The binder covers a patch of arsenate reductase (glutaredoxin) where loops meet short stretches of helix. This surface is rich in lysine and arginine, with small residues such as glycine, alanine and threonine lying between the charges.

Target sequence: MSAPITIYGIKSCDTMRKAMKWLEAHGVAYGFHDYKKQGIDTATLKQWAQNVGWEKLLNKAGTTFRKLSDSEKENIDEPRALALMVAYPSLIKRPVLEAQGKITVGFKPEIYAALFANN

Starting design, a helical minibinder of 67 residues: SYREREIRRLMRQYRDDGERFGREIERFARENGGDALADAVFAYMDRTQDDEEGFMRNVRRWLRRNQ

Structure prediction before any mutation:
Amino acid sequence: MSAPITIYGIKSCDTMRKAMKWLEAHGVAYGFHDYKKQGIDTATLKQWAQNVGWEKLLNKAGTTFRKLSDSEKENIDEPRALALMVAYPSLIKRPVLEAQGKITVGFKPEIYAALFANN
Amino acid sequence: SYREREIRRLMRQYRDDGERFGREIERFARENGGDALADAVFAYMDRTQDDEEGFMRNVRRWLRRNQ
């Protein structure tokens, strides 16, 4: 039996669809968690931040971040980043892949290929 | 095109600074295509998270349609 694999993100995102298609084409069984519809709890985000750093998780490049007030954008540290991502899940970079005890943020075919090369 | 090349340059220049990229790309887009280009660019950034070629494909399509 293989360890559970979960991909997190937002269903309507093109990059999410590419990542899931890659997993399917390579025979990787996975579950999908839509964190926009289902939310995500602080404990999960804390675990991710411990693994990759909150800076890799927070999407400052999209429309959600740009709509934040100036005070919300000011002097973001880890506790505030986690609170923002719980409140506005679209601020979480996507996909987030939890596999083999690792957290991988973003999708690149070569990174996924390397991750699963020992399978 | 000039706009396509500059948008790609900004994306690469600020690859590790998403907040700076957002400000710079918004300024460039408004100066070179008004609110319409700025809105399109942000929609494409949301849709194509960290996928440079996907983002640029959408931008190229928009620019062709709005010459």

All structures and binding outcomes described here come from computation, not measurement. Each trial makes substitutions in the working design, the best binder so far, and is compared with it.

## Trial 1: Position 47

Problem: What does Arg47→Val do in the binder's third helix?

Solution: It ranks worse and is dropped. Arg47 rests against target Asp14, and their backbones share a hydrogen bond. The variant cannot be placed reliably, but short, branched valine may cover Asp14 less well and suit the helix poorly.

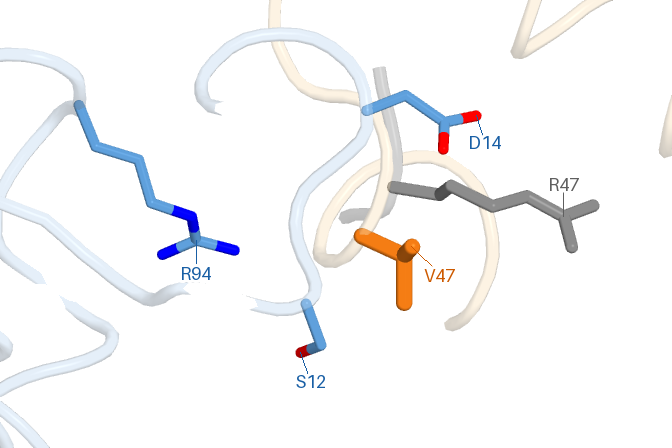
Arg47→Val near target Ser12, Asp14 and Arg94, with the old side chain gray, the new one orange and target residues blue. These views use one predicted model apiece and draw its polar contacts as dashes; the discussion ignores those that don't recur across predictions.

## Trial 2: Positions 21 and 22

Problem: How does the second helix respond to Phe21→Met/Gly22→Trp?

Solution: Predicted binding is reduced, so neither substitution is kept. Binder Phe21 only grazes target Ala61, and Gly22 has no lasting contact. The new binding geometry is uncertain. Either altered internal packing or crowding by tryptophan could be responsible.

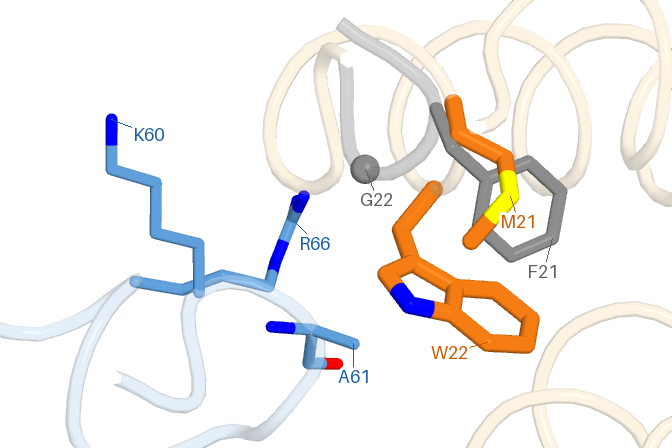
Phe21→Met/Gly22→Trp with target Lys60, Ala61 and Arg66.

## Trial 3: Position 42

Problem: What follows from enlarging a third-helix ring with Phe42→Trp?

Solution: The substitution is predicted to destabilize the complex, and Phe42 stays. Its ring lies across target Gly62, Thr63 and Arg66. No dependable arrangement emerges for tryptophan, whose double ring may be too large to lie so close to the target's backbone.

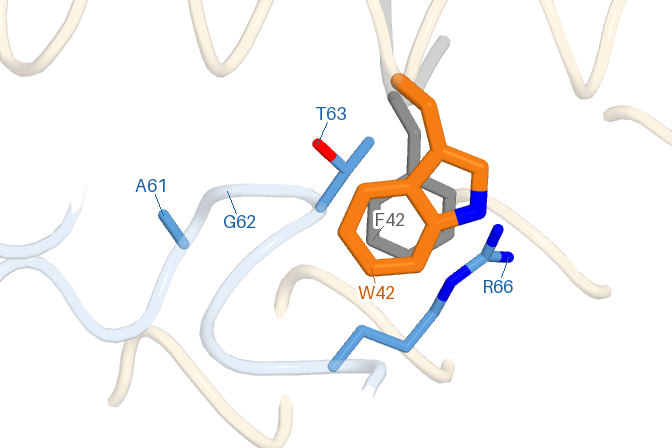
Phe42→Trp beside target Ala61, Gly62, Thr63 and Arg66.

## Trial 4: Position 45

Problem: How does Met45→Gln fare in the third helix?

Solution: It ranks better and enters the working design. Both side chains touch target Ala61. Elsewhere, binder Arg47 gains a backbone hydrogen bond with target Thr15, and binder Gln49 trades its bond to Thr15 for one to the backbone of target Arg94. Binder Glu26 and Arg47 lose packing against target Arg66 and Asp14, respectively. An amide may suit these polar surroundings better than methionine does.

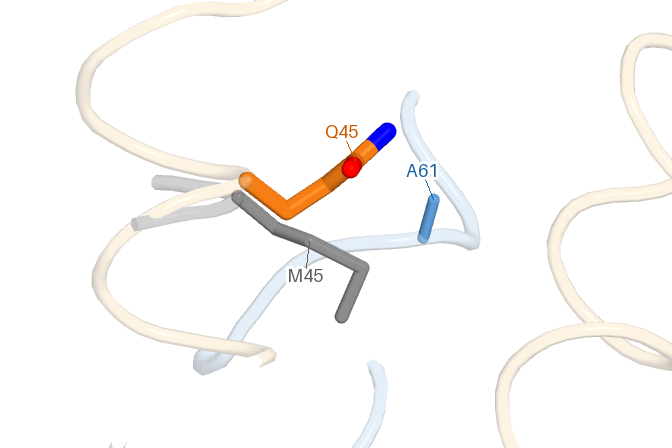
Met45→Gln next to target Ala61.

## Trial 5: Positions 19 and 26

Problem: What happens when Glu19→Asp/Glu26→Lys alters two acids in the second helix?

Solution: The variant is expected to be a far weaker binder and is set aside. Glu19 lies against target Lys60 and Phe65 and forms a salt bridge with Lys60, while binder Glu26 pairs with target Arg66. The variant's placement is unresolved. Aspartate may fall short, and lysine may repel Arg66, but their effects are not separated.

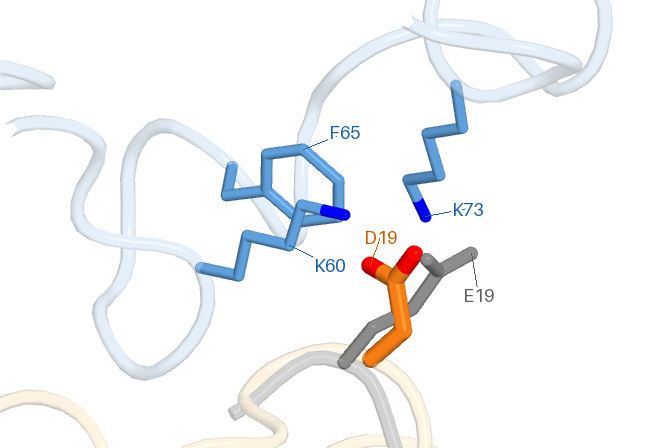
Glu19→Asp, overlaid on the earlier design's pose, with target Lys60, Phe65 and Lys73.

## Trial 6: Position 36

Problem: What does Ala36→Arg do in the third helix?

Solution: Predicted binding is improved, and Arg36 is carried forward. Neither residue keeps contact with the target. However, binder Asp50 now meets target Gly106 and hydrogen bonds to the backbone of target Phe107, so the benefit is probably indirect.

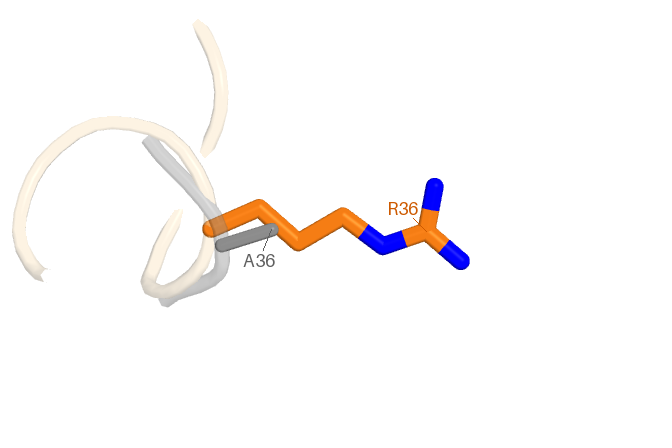
Ala36→Arg, with no target residue close enough to draw.

## Trial 7: Positions 18 and 42

Problem: How does Gly18→Ala/Phe42→Leu, spanning the second and third helices, compare?

Solution: It ranks far worse and is dropped. Ala18 presses on target Lys60, which glycine only brushed. Phe42 spans target Ala61, Gly62, Thr63 and Arg66 in the working design, whereas leucine reaches only Thr63.

Binder Gln45 and Asp46 gain polar contacts, but the salt bridges from binder Glu19 and Asp39 to target Lys60 and Arg66 disappear, as does the bond from Asp46 to the target's Thr63 backbone. Losing the broad ring is a plausible cause, though alanine may contribute.

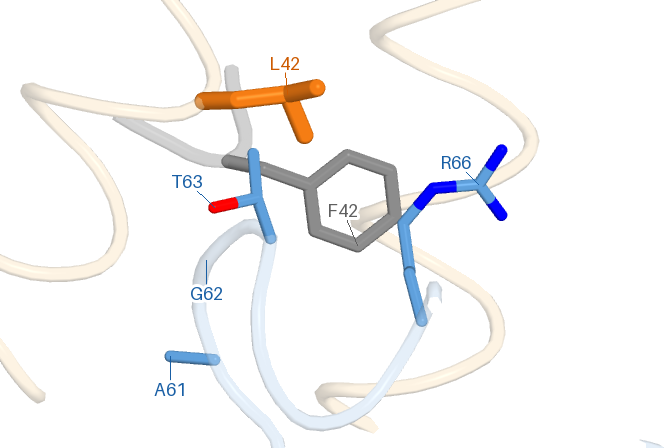
Phe42→Leu with target Ala61, Gly62, Thr63 and Arg66.

## Trial 8: Position 47

Problem: What is the effect of the aromatic substitution Arg47→Tyr?

Solution: It is computed to be highly unfavorable, so Arg47 remains. Arginine touches target Asp14 and makes backbone hydrogen bonds with target Asp14 and Thr15. Tyrosine yields no trustworthy complex. Like valine, it removes a flexible, positive side chain beside an acid, which may explain both results.

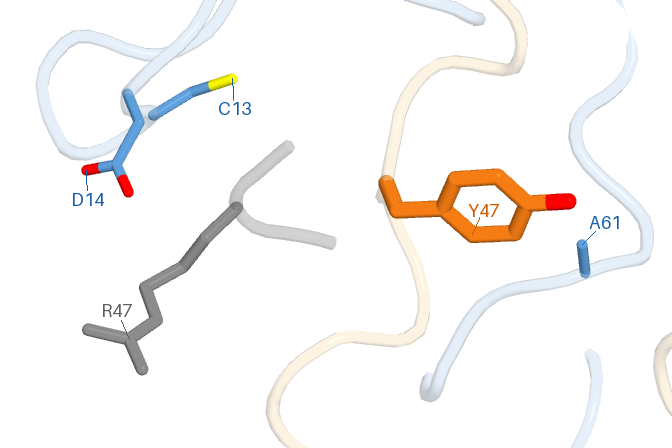
Arg47→Tyr, overlaid on the earlier design's pose, with target Cys13, Asp14 and Ala61.

## Trial 9: Position 42

Problem: What comes of adding a hydroxyl through Phe42→Tyr?

Solution: Predicted binding is greatly reduced, and phenylalanine is retained. The variant's contacts cannot be assigned with confidence. The surface formed by target Ala61, Gly62, Thr63 and Arg66 may offer the hydroxyl neither room nor a hydrogen-bond partner.

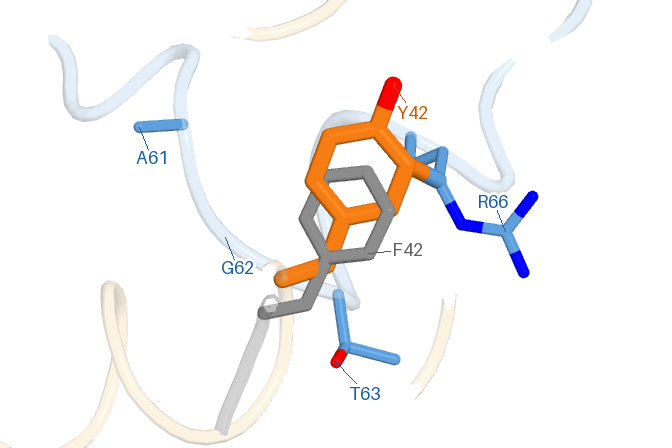
Phe42→Tyr near target Ala61, Gly62, Thr63 and Arg66.

## Trial 10: Position 57

Problem: How does Arg57→Lys fare in the fourth helix?

Solution: The variant ranks far worse and is discarded. Arg57 sits near the like charge of target Lys18, while lysine has no steady partner. Binder Glu26 and Gln45 gain contacts, but binder Asp50 loses its hold on target Gly106 and Phe107. That loss may outweigh any relief from repulsion.

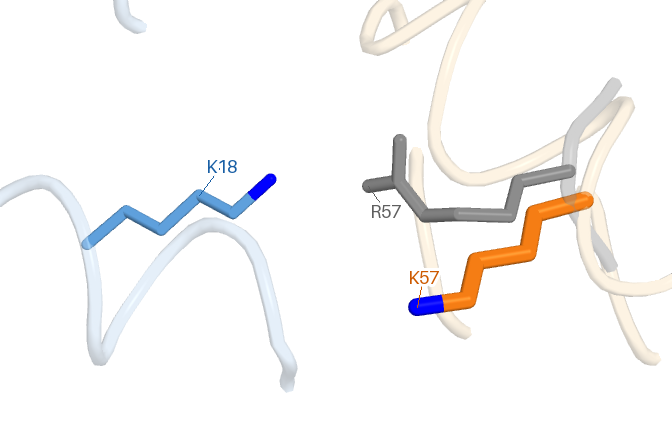
Arg57→Lys with target Lys18.

## Trial 11: Position 42

Problem: What happens with a branched side chain, Phe42→Ile?

Solution: This is predicted to destabilize the complex greatly and is not kept. No clear binding mode appears. Isoleucine is hydrophobic too, but probably cannot reproduce the flat face that phenylalanine lays over target Gly62 and its neighbors.

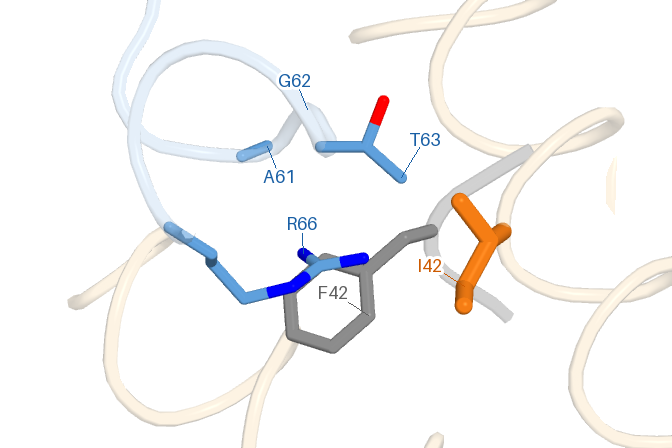
Phe42→Ile beside target Ala61, Gly62, Thr63 and Arg66.

## Trial 12: Position 26

Problem: What does exchanging an acid for a ring, Glu26→Trp, do?

Solution: A much weaker binder is expected, so Glu26 stays. The substitution removes the salt bridge to target Arg66 and leaves the binder's position in doubt. Together with the earlier lysine variant, this suggests that negative charge matters here.

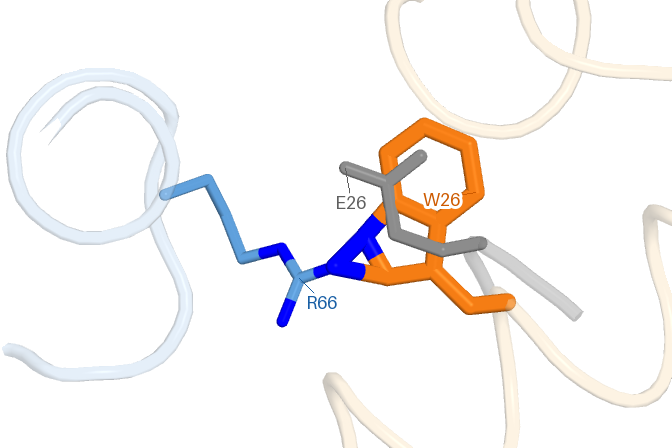
Glu26→Trp with target Arg66.

## Trial 13: Position 49

Problem: How does Gln49→Leu affect the loop after the third helix?

Solution: It is computed to be strongly unfavorable and is dropped. Gln49 nestles against target Thr15 and Arg94 and hydrogen bonds to the latter's backbone. The variant has no reliable placement, perhaps because leucine's side chain cannot make that bond.

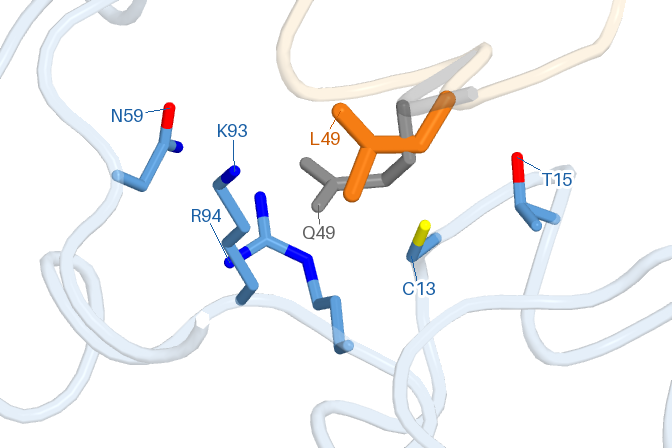
Gln49→Leu among target Cys13, Thr15, Asn59, Lys93 and Arg94.

## Trial 14: Position 31

Problem: What follows from Glu31→His in the second helix?

Solution: Predicted binding is essentially unchanged, and the working design keeps Glu31. Neither side chain engages the target steadily, which is consistent with the neutral result.

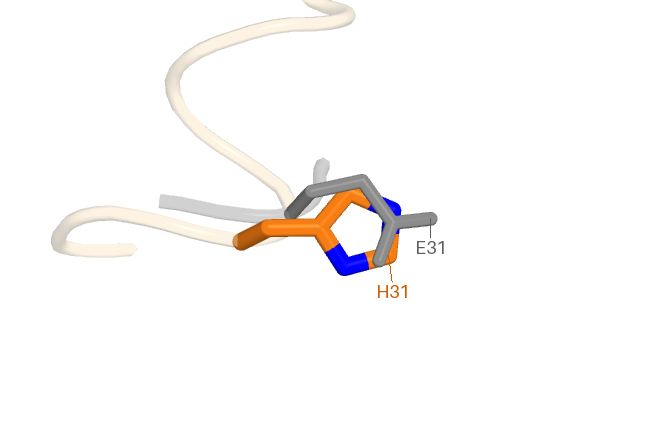
Glu31→His, with no target residue near enough to show.

## Trial 15: Positions 42 and 47

Problem: What happens when Phe42→Ser/Arg47→Ala shortens two side chains?

Solution: The pair ranks far worse and is rejected. It removes both the ring over target Ala61, Gly62, Thr63 and Arg66 and the long side chain against target Asp14. The resulting geometry is uncertain, and earlier single substitutions suggest that either loss could hurt.

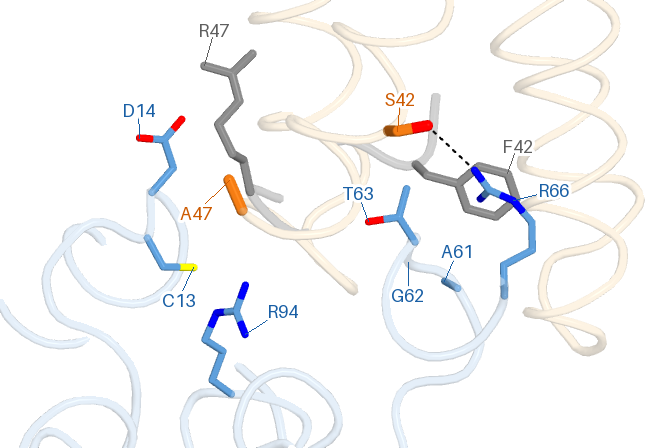
Phe42→Ser/Arg47→Ala with target Cys13, Asp14, Ala61, Gly62, Thr63, Arg66 and Arg94.

## Trial 16: Positions 13 and 44

Problem: How does Gln13→Glu/Tyr44→Leu, in the first and third helices, fare?

Solution: The pair is predicted to stabilize the complex and joins the working design. Neither position holds a target contact before or after, so contacts do not explain the gain. A more negative binder might suit this basic surface, or leucine might help the fold, but neither substitution is tested alone.

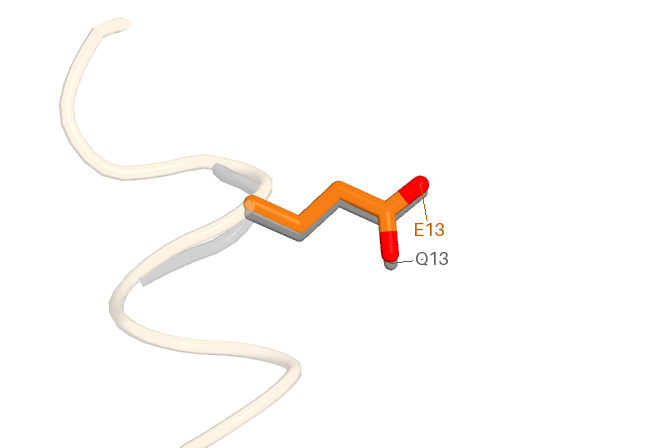
Gln13→Glu, with no target residue within drawing range.

## Trial 17: Positions 18 and 45

Problem: What comes of introducing two rings with Gly18→Trp/Gln45→Tyr?

Solution: Predicted binding is sharply reduced, and neither is adopted. Gly18 skims target Lys60 and Ala61, and binder Gln45 rests on that same alanine. The variant finds no well-defined fit, possibly because one or both rings crowd this target loop.

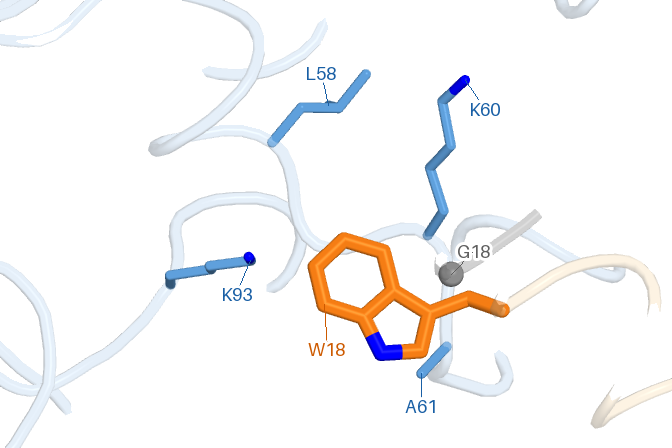
Gly18→Trp near target Leu58, Lys60, Ala61 and Lys93.

## The resulting design

The best design overall carries Gln13→Glu/Ala36→Arg/Tyr44→Leu/Met45→Gln. It ranks far better than the start, and its interface is predicted with confidence.

Final sequence: SYREREIRRLMREYRDDGERFGREIERFARENGGDRLADAVFALQDRTQDDEEGFMRNVRRWLRRNQ

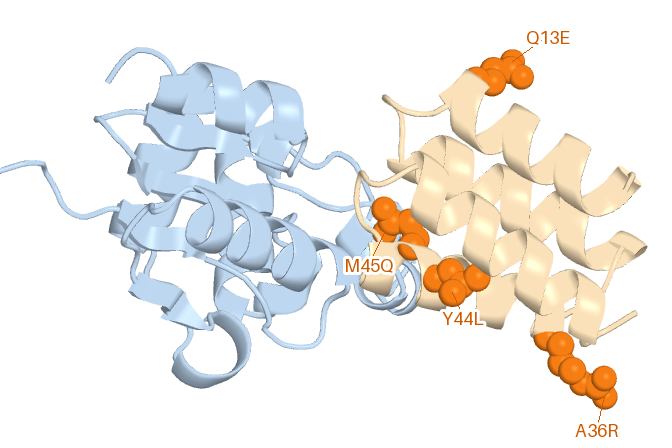
The whole final complex, with the target pale blue, the binder pale orange and side chains that differ from the start as orange spheres.

## What does this target want from a binder?

The predictions favor phenylalanine at binder position 42, lying over target Ala61, Gly62, Thr63 and Arg66, with acids to meet the target's positive charges. Binder Glu19 pairs with target Lys60, binder Glu26 and Asp39 with target Arg66, and binder Asp51 with target Lys18. Of these acids, only the glutamates are varied in the trials.

They also favor a polar stretch at the end of the third helix and in the following loop. Glutamine is preferred to methionine at binder position 45, and arginine at 47 forms a salt bridge with target Asp14 in the final model. Binder Asp46, Gln49 and Asp50 hydrogen bond to the target's backbone at Thr63, Arg94 and Phe107, respectively. At binder position 57, arginine is preferred to lysine.

The predictions argue against enlarging, hydroxylating or removing the ring at binder position 42, and against hydrophobic replacements at 26, 47 or 49. Added bulk at 18, 22 or 45 is also suspect, although that evidence comes only from paired substitutions. Positions away from the interface are worth exploring, since the retained substitutions at 13, 36 and 44 make no steady contact with the target.